Nanobody substitutions at the surface of a BTB domain

The target is a BTB domain-containing protein from jawed vertebrates, possibly a single domain of it: MQYSHHCEHLLERLNKQREAGFLCDCTIEIGEFQFKAHRNVLASFSEYFGAIYRSTSENNVFLDQSQVKADGFQKLLEFIYTGTLNLDRDI

The starting binder is a 119-residue nanobody: QVQLQESGGGLVQAGGSLRLSCAASGFTFSSYEMGWYRQAPGKEREFVAAITSDGRTLYADSVKGRFTISRDNAKNTVYLQMNSLKPEDTAVYYCAALGFEGFILSPYWGQGTQVTVSS

The two are predicted to dock like this:
Amino acid sequence: MQYSHHCEHLLERLNKQREAGFLCDCTIEIGEFQFKAHRNVLASFSEYFGAIYRSTSENNVFLDQSQVKADGFQKLLEFIYTGTLNLDRDI
Amino acid sequence: QVQLQESGGGLVQAGGSLRLSCAASGFTFSSYEMGWYRQAPGKEREFVAAITSDGRTLYADSVKGRFTISRDNAKNTVYLQMNSLKPEDTAVYYCAALGFEGFILSPYWGQGTQVTVSS
Repeated sequence: MQYSHHCEHLLERLNKQREAGFLCDCTIEIGEFQFKAHRNVLASFSEYFGAIYRSTSENNVFLDQSQVKADGFQKLLEFIYTGTLNLDRDI
Repeated sequence: QVQLQESGGGLVQAGGSLRLSCAASGFTFSSYEMGWYRQAPGKEREFVAAITSDGRTLYADSVKGRFTISRDNAKNTVYLQMNSLKPEDTAVYYCAALGFEGFILSPYWGQGTQVTVSS
């Protein structure tokens, strides 16, 4: 027997941990903005982050603010952790 | 349209040095984070180094202190200075331009240049 809400429950709790900074083991820097997250969540979603985190123990990874806006990345993080994307006003 | 061409690979003895170059075209080079990755036979491609448009750098633990990434925005070129080379550095080295399409991170890859370090 499989619990129908297992994945949703786990992600919801991981997202609460992310918002609180609890057990976060990486920081994404975009200009002067910082975003805490879990390496294993990012690497599981993205081959790019997977390649980075297999190779470095550095906590801070940078995304170039010329290509990535902080509010856009915040929405990406919310999507990674929840599967929900709010595209208000064409971001 | 995006083109990345690596050069400077070759055969070198352990303890030696090489400097890789990557010439870029087809995009606004000065606005992109650039990087180097490598792949040895039978292994996954691994991150080596990255440099942001404003010069901040990140290195794999295995190369820190030995490799230096740099860029020359006037020449649309990124470099990897590799010192104190070891046989385990033997791999094909790929230049990467790290761009976003919307909010999805999508690297552009070069064709690669072989580096072989003999003992």

The site combines target helix residues such as Tyr48, Ile52 and Leu76, strand residues Glu29, Val61 and Phe62, and loops spanning Thr56 to Glu58 and Leu63 to Val68. The nanobody meets it with framework residues and its three binding loops, CDR1, CDR2 and CDR3. Numbering is sequential along each chain and follows no antibody scheme.

Every structure and every verdict on binding here is predicted, and none is measured. Each variant is made from, and compared with, the best design so far, called the incumbent.

(1) Tyrosine in place of Glu33, in CDR1, is predicted to diminish binding sharply. The glutamate only grazes target Tyr48, Phe62, Leu63 and Asp64, and with tyrosine the nanobody cannot be placed reliably. A bulky ring may not fit so close to these residues. The starting design remains the incumbent.

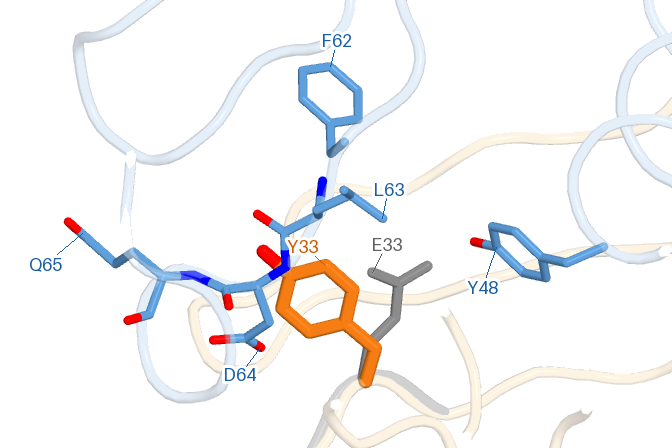
Tyrosine in place of Glu33 is overlaid on the earlier pose near target Tyr48, Phe62, Leu63, Asp64 and Gln65, with the old side chain gray, the new one orange and target residues blue. These views use one predicted model apiece and draw its polar contacts as dashes; only those that persist from model to model count as bonds in the text.

(2) Phenylalanine in place of Leu105, in CDR3, is expected to help. Both side chains rest against target Tyr48, so the partner is unchanged. A broad aromatic face plausibly suits the tyrosine ring better than a branched aliphatic chain does. Phe105 is carried forward.

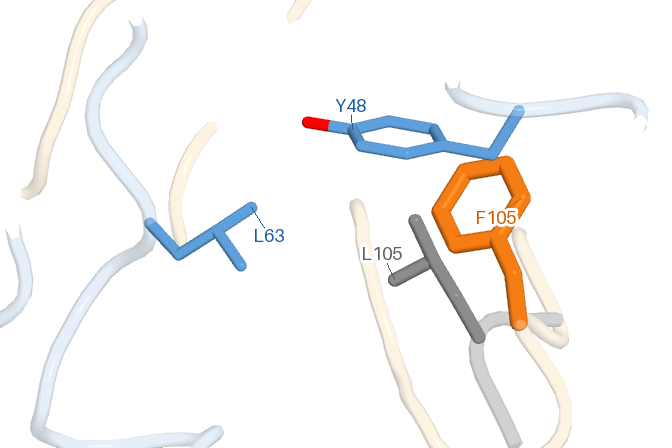
Phenylalanine in place of Leu105 is shown with target Tyr48 and Leu63.

(3) Tyrosine in place of Ser53 and isoleucine in place of Arg56, both in CDR2, bring a large predicted loss. In the incumbent, Ser53 hydrogen-bonds to target Asp64 through both backbone and side chain, while Arg56 forms a salt bridge with target Glu29 and lies against target Phe62. The variant has no dependable pose. Either the added bulk or the missing charge could be responsible, and neither substitution is kept.

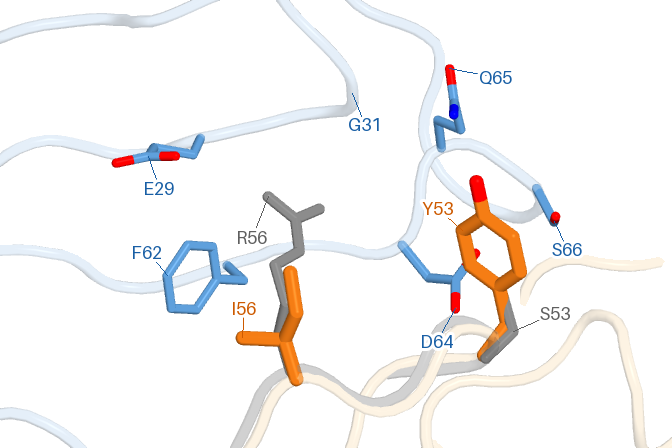
Tyrosine in place of Ser53 and isoleucine in place of Arg56 are overlaid on the earlier pose near target Glu29, Phe62, Asp64 and Ser66.

(4) Tyrosine in place of Arg56 and arginine in place of Tyr59, again in CDR2, are expected to hurt badly. Tyrosine cannot reproduce the salt bridge to target Glu29. Tyr59 bonds to target Thr56 through its backbone, which arginine could in principle do too. Suspicion therefore leans toward position 56, but no trustworthy complex emerges and the two effects cannot be separated. The incumbent stands.

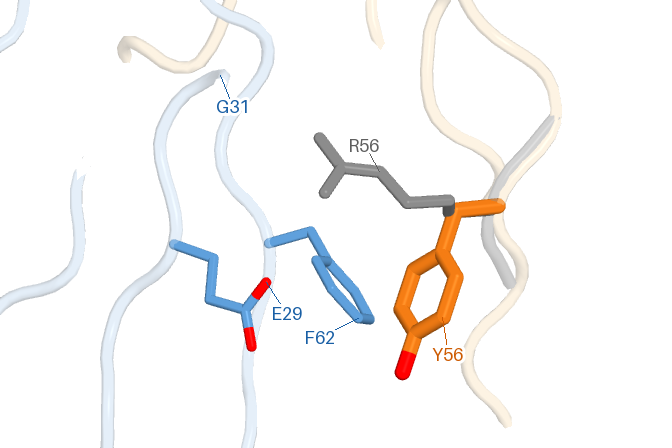
Tyrosine in place of Arg56 is overlaid on the earlier pose near target Glu29, Gly31 and Phe62.

(5) Tyrosine in place of Ser53, now alone, gives a large predicted loss. Again the model finds no convincing arrangement, so this substitution is damaging even with Arg56 intact. Serine's short reach probably sets its hydroxyl beside target Asp64, whereas tyrosine carries its hydroxyl at the far end of a rigid ring. Ser53 stays.

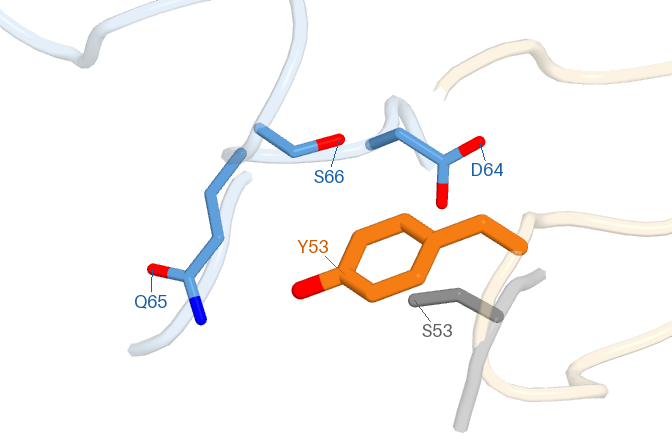
Tyrosine in place of Ser53 is shown with target Asp64, Gln65 and Ser66.

(6) Asparagine in place of Leu58, in CDR2, is predicted to diminish binding greatly. The leucine nestles against target Glu58 and Val61, while the variant cannot be positioned with confidence. Since the two side chains are similar in size, the likely problem is a polar amide where the target offers nonpolar carbon. Leu58 is retained.

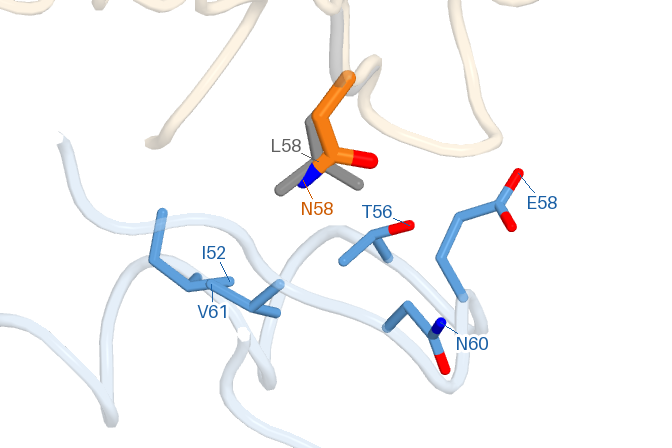
Asparagine in place of Leu58 is overlaid on the earlier pose near target Ile52, Thr56, Glu58, Asn60 and Val61.

(7) Glutamine in place of Glu33, with proline in place of Gly99 in CDR3, is predicted to boost binding. In the incumbent, Glu33 hydrogen-bonds to the backbone of target Asp64. Gln33 keeps that bond, adds one to target Tyr48, touches target Phe62 and bonds through its own backbone to target Gln67. Binder Thr52 also gains contact with target Phe62 and Asp64, and binder Phe47 with target Ala51. Pro99, like the glycine, merely skims target Gln67. A neutral amide that both donates and accepts hydrogen bonds may suit this acidic neighborhood, and proline may stiffen CDR3, but neither can be credited alone. Both enter the incumbent.

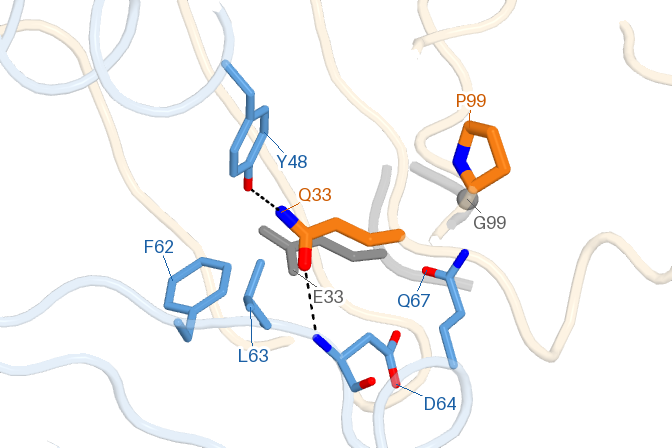
Glutamine in place of Glu33 and proline in place of Gly99 are shown with target Tyr48, Phe62, Leu63, Asp64 and Gln67.

(8) Phenylalanine in place of Tyr59 leaves predicted binding essentially unchanged. The backbone hydrogen bond to target Thr56 survives, suggesting that the tyrosine hydroxyl contributes little. Binder Gln33, Thr52 and Leu58 lose their packing against target Phe62 without evident cost. The incumbent keeps Tyr59.

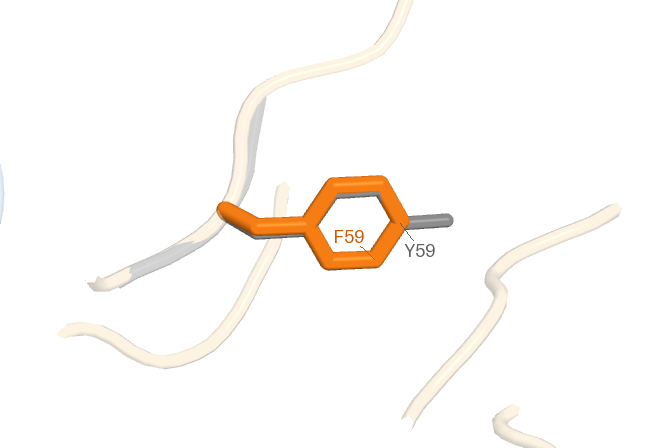
Phenylalanine in place of Tyr59 is shown with no target residue near enough to draw.

(9) Threonine in place of Ser31 and glutamate in place of Gln33, both in CDR1, are expected to hurt severely. Ser31 has only glancing contact with target Asp64, Ser66 and Gln67, whereas Gln33 holds a network of hydrogen bonds. No reliable pose is found. Repulsion between glutamate and target Asp64 is plausible, yet earlier incumbents accommodate Glu33, so threonine or the presence of Pro99 may also matter. Both substitutions are dropped.

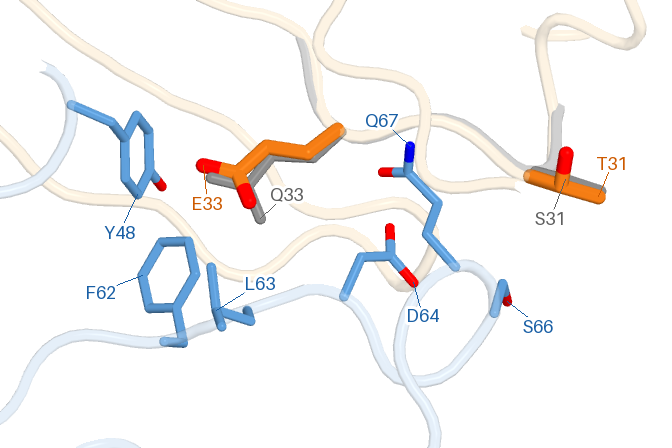
Threonine in place of Ser31 and glutamate in place of Gln33 are overlaid on the earlier pose near target Tyr48, Phe62, Asp64, Ser66 and Gln67.

(10) Threonine in place of Leu98, in CDR3, yields a predicted gain. Like leucine, it sits against target Tyr48 and makes a backbone hydrogen bond to target Gln67. The difference appears at binder Phe100, which leaves target Leu76 and picks up target Tyr48 and Gln67. The smaller side chain may give that nearby ring room to settle. Thr98 joins the incumbent.

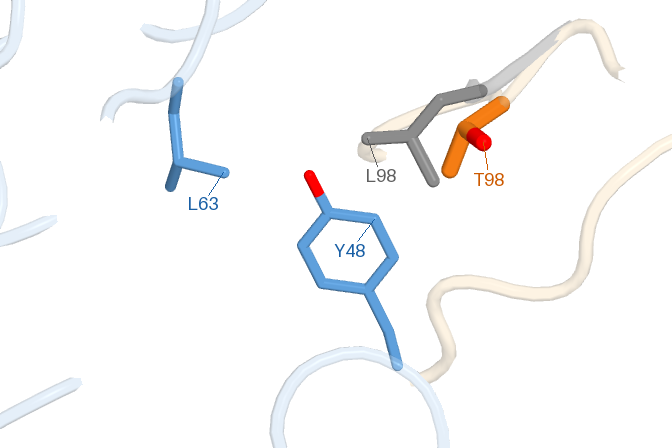
Threonine in place of Leu98 is shown with target Tyr48 and Leu63.

(11) Leucine in place of Phe105 is predicted to diminish binding. Phe105 by now contacts target Tyr48, Phe49 and Leu76, while leucine offers only a backbone-to-backbone hydrogen bond with target Tyr48. Binder Phe103 takes over contacts with target Tyr48 and Leu63 from binder Phe100, which apparently does not compensate for the missing ring. The result agrees with variant 2, and Phe105 stays.

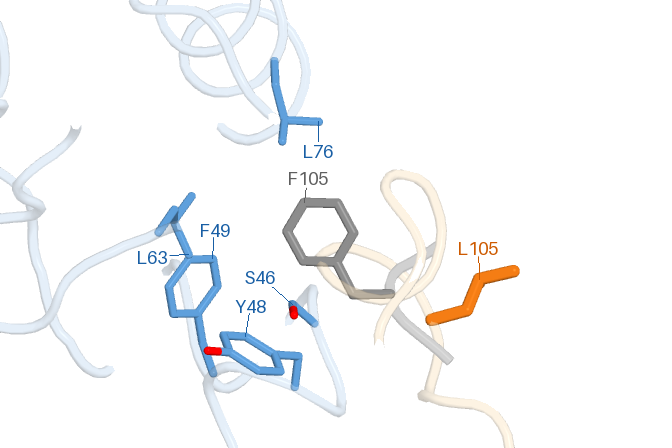
Leucine in place of Phe105 is shown with target Ser46, Tyr48, Phe49, Leu63 and Leu76.

(12) Asparagine in place of Ser31 brings a predicted loss. Both residues just brush target Asp64, Ser66 and Gln67, so the local contacts do not explain the result. Farther off, binder Phe105 loses touch with target Phe49, perhaps reflecting a small shift in pose. Ser31 is kept.

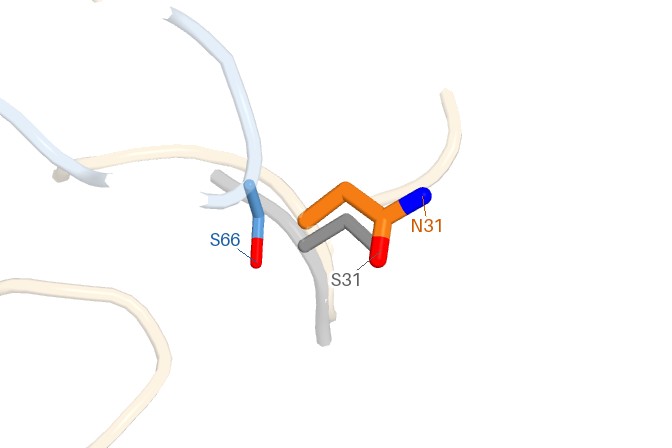
Asparagine in place of Ser31 is shown with target Ser66.

(13) Valine in place of Thr52 and asparagine in place of Asp54, both in CDR2, are expected to hurt. Valine preserves the packing against target Phe62 and Asp64 but lacks a hydroxyl. Asn54 gives up the aspartate's faint contact with target Gln65, and binder Gln33 parts from target Phe62. These modest changes identify no single cause, and the incumbent holds.

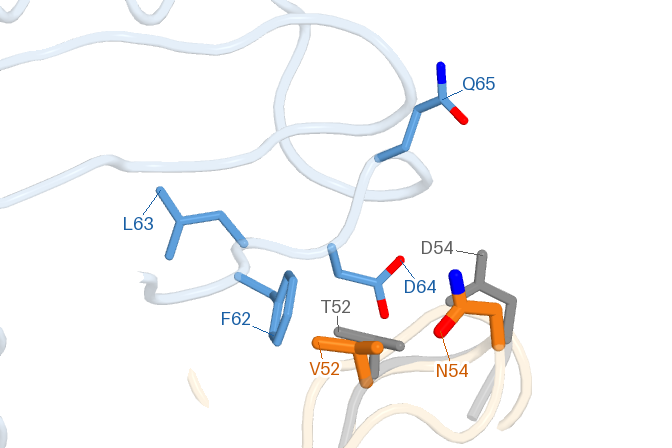
Valine in place of Thr52 and asparagine in place of Asp54 are shown with target Phe62, Leu63, Asp64 and Gln65.

(14) Isoleucine in place of Gln33 and tyrosine in place of Thr52 produce a large predicted loss. Ile33 makes none of the glutamine's hydrogen bonds and scarcely reaches target Tyr48 and Leu63. Tyr52 bonds to the backbone of target Phe62 and leans on that residue and target Leu63, but binder Leu58 loses target Val61 and Phe62, and binder Tyr32 loses target Gln67. Lost polar bonds and displacement by the larger ring could both contribute. Neither substitution is adopted.

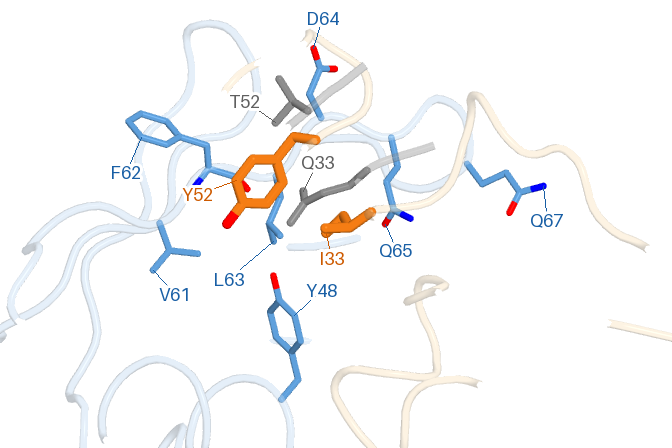
Isoleucine in place of Gln33 and tyrosine in place of Thr52 are shown with target Tyr48, Val61, Phe62, Leu63, Asp64 and Gln67.

(15) Histidine in place of Phe100 and methionine in place of Phe105, both in CDR3, are predicted to diminish binding steeply. Phe100 touches target Tyr48, Leu63, Gln67 and Val68, of which histidine retains only Val68. Met105 makes no lasting contact, and binder Gln33 loses its bond to the backbone of target Asp64. A polar ring and a flexible chain together seem to cover this hydrophobic patch poorly. Both phenylalanines remain.

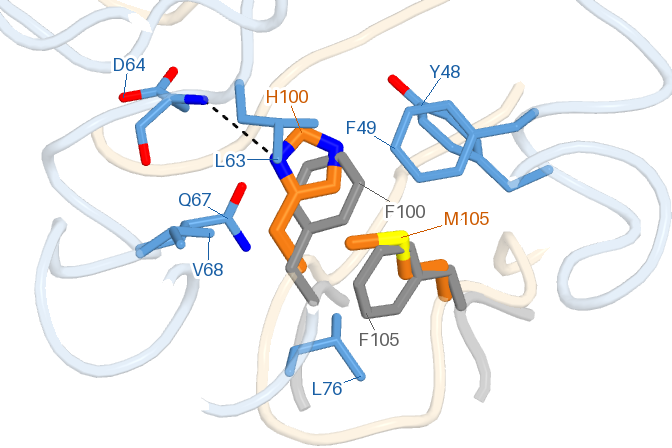
Histidine in place of Phe100 and methionine in place of Phe105 are shown with target Tyr48, Phe49, Leu63, Gln67, Val68 and Leu76.

(16) Asparagine in place of Phe105 is expected to hurt. Packing against target Tyr48, Phe49 and Leu76 gives way to marginal contact with target Glu47 and Tyr48. As with leucine, binder Phe103 gains target Tyr48 while binder Phe100 loses it. Since a nonpolar and a polar replacement both fall short, the ring's size and shape probably matter beyond hydrophobicity alone. The incumbent is unchanged.

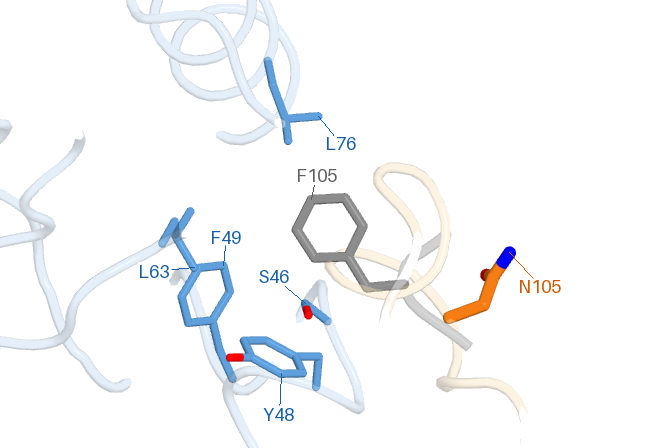
Asparagine in place of Phe105 is shown with target Ser46, Tyr48, Phe49, Leu63 and Leu76.

The best design overall is variant 10, which carries Gln33, Thr98, Pro99 and Phe105. It is predicted to bind far better than the start, with a confidently modelled interface.

Its sequence is: QVQLQESGGGLVQAGGSLRLSCAASGFTFSSYQMGWYRQAPGKEREFVAAITSDGRTLYADSVKGRFTISRDNAKNTVYLQMNSLKPEDTAVYYCAATPFEGFIFSPYWGQGTQVTVSS

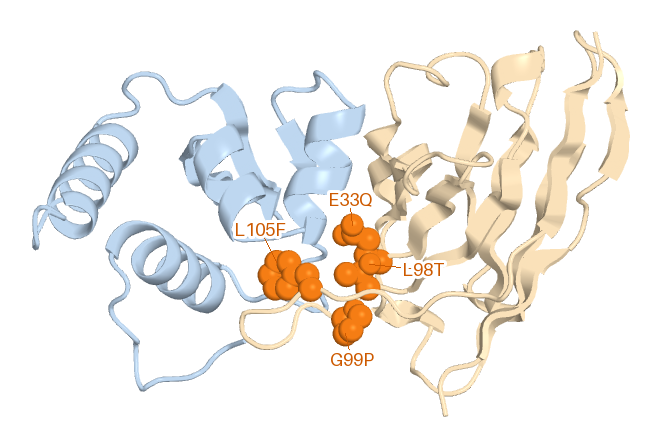
The whole final complex has the target in pale blue, the binder in pale orange and the side chains that differ from the start as orange spheres.

Against this target, the predictions favor an aromatic CDR3. Binder Phe100, Phe103 and Phe105 cover a hydrophobic surface that includes target Phe45, Tyr48, Phe49, Leu63, Val68, Leu76, Phe79 and Leu85. The evidence for a ring is clearest at binder position 105, and nearby a compact threonine is preferred to leucine at 98.

Around target Asp64, they favor neutral hydrogen-bonding side chains on the binder: glutamine at 33, whose gain comes paired with Pro99, and a small serine at 53, with Ser31 and Thr52 retained alongside. Binder Leu58 supplies nonpolar packing against target Val61 and Phe62. Binder Arg56 and Lys64 pair with target Glu29 and Glu58, and framework Phe47, Ala60 and Asp61 hold the region around target Ser55, although no variant isolates their contributions.

The predictions disfavor tyrosine at binder positions 33 and 53, asparagine at 31 and 58, and removal of the ring at 105. The hydroxyl of binder Tyr59, a residue that meets the target through its backbone, appears dispensable.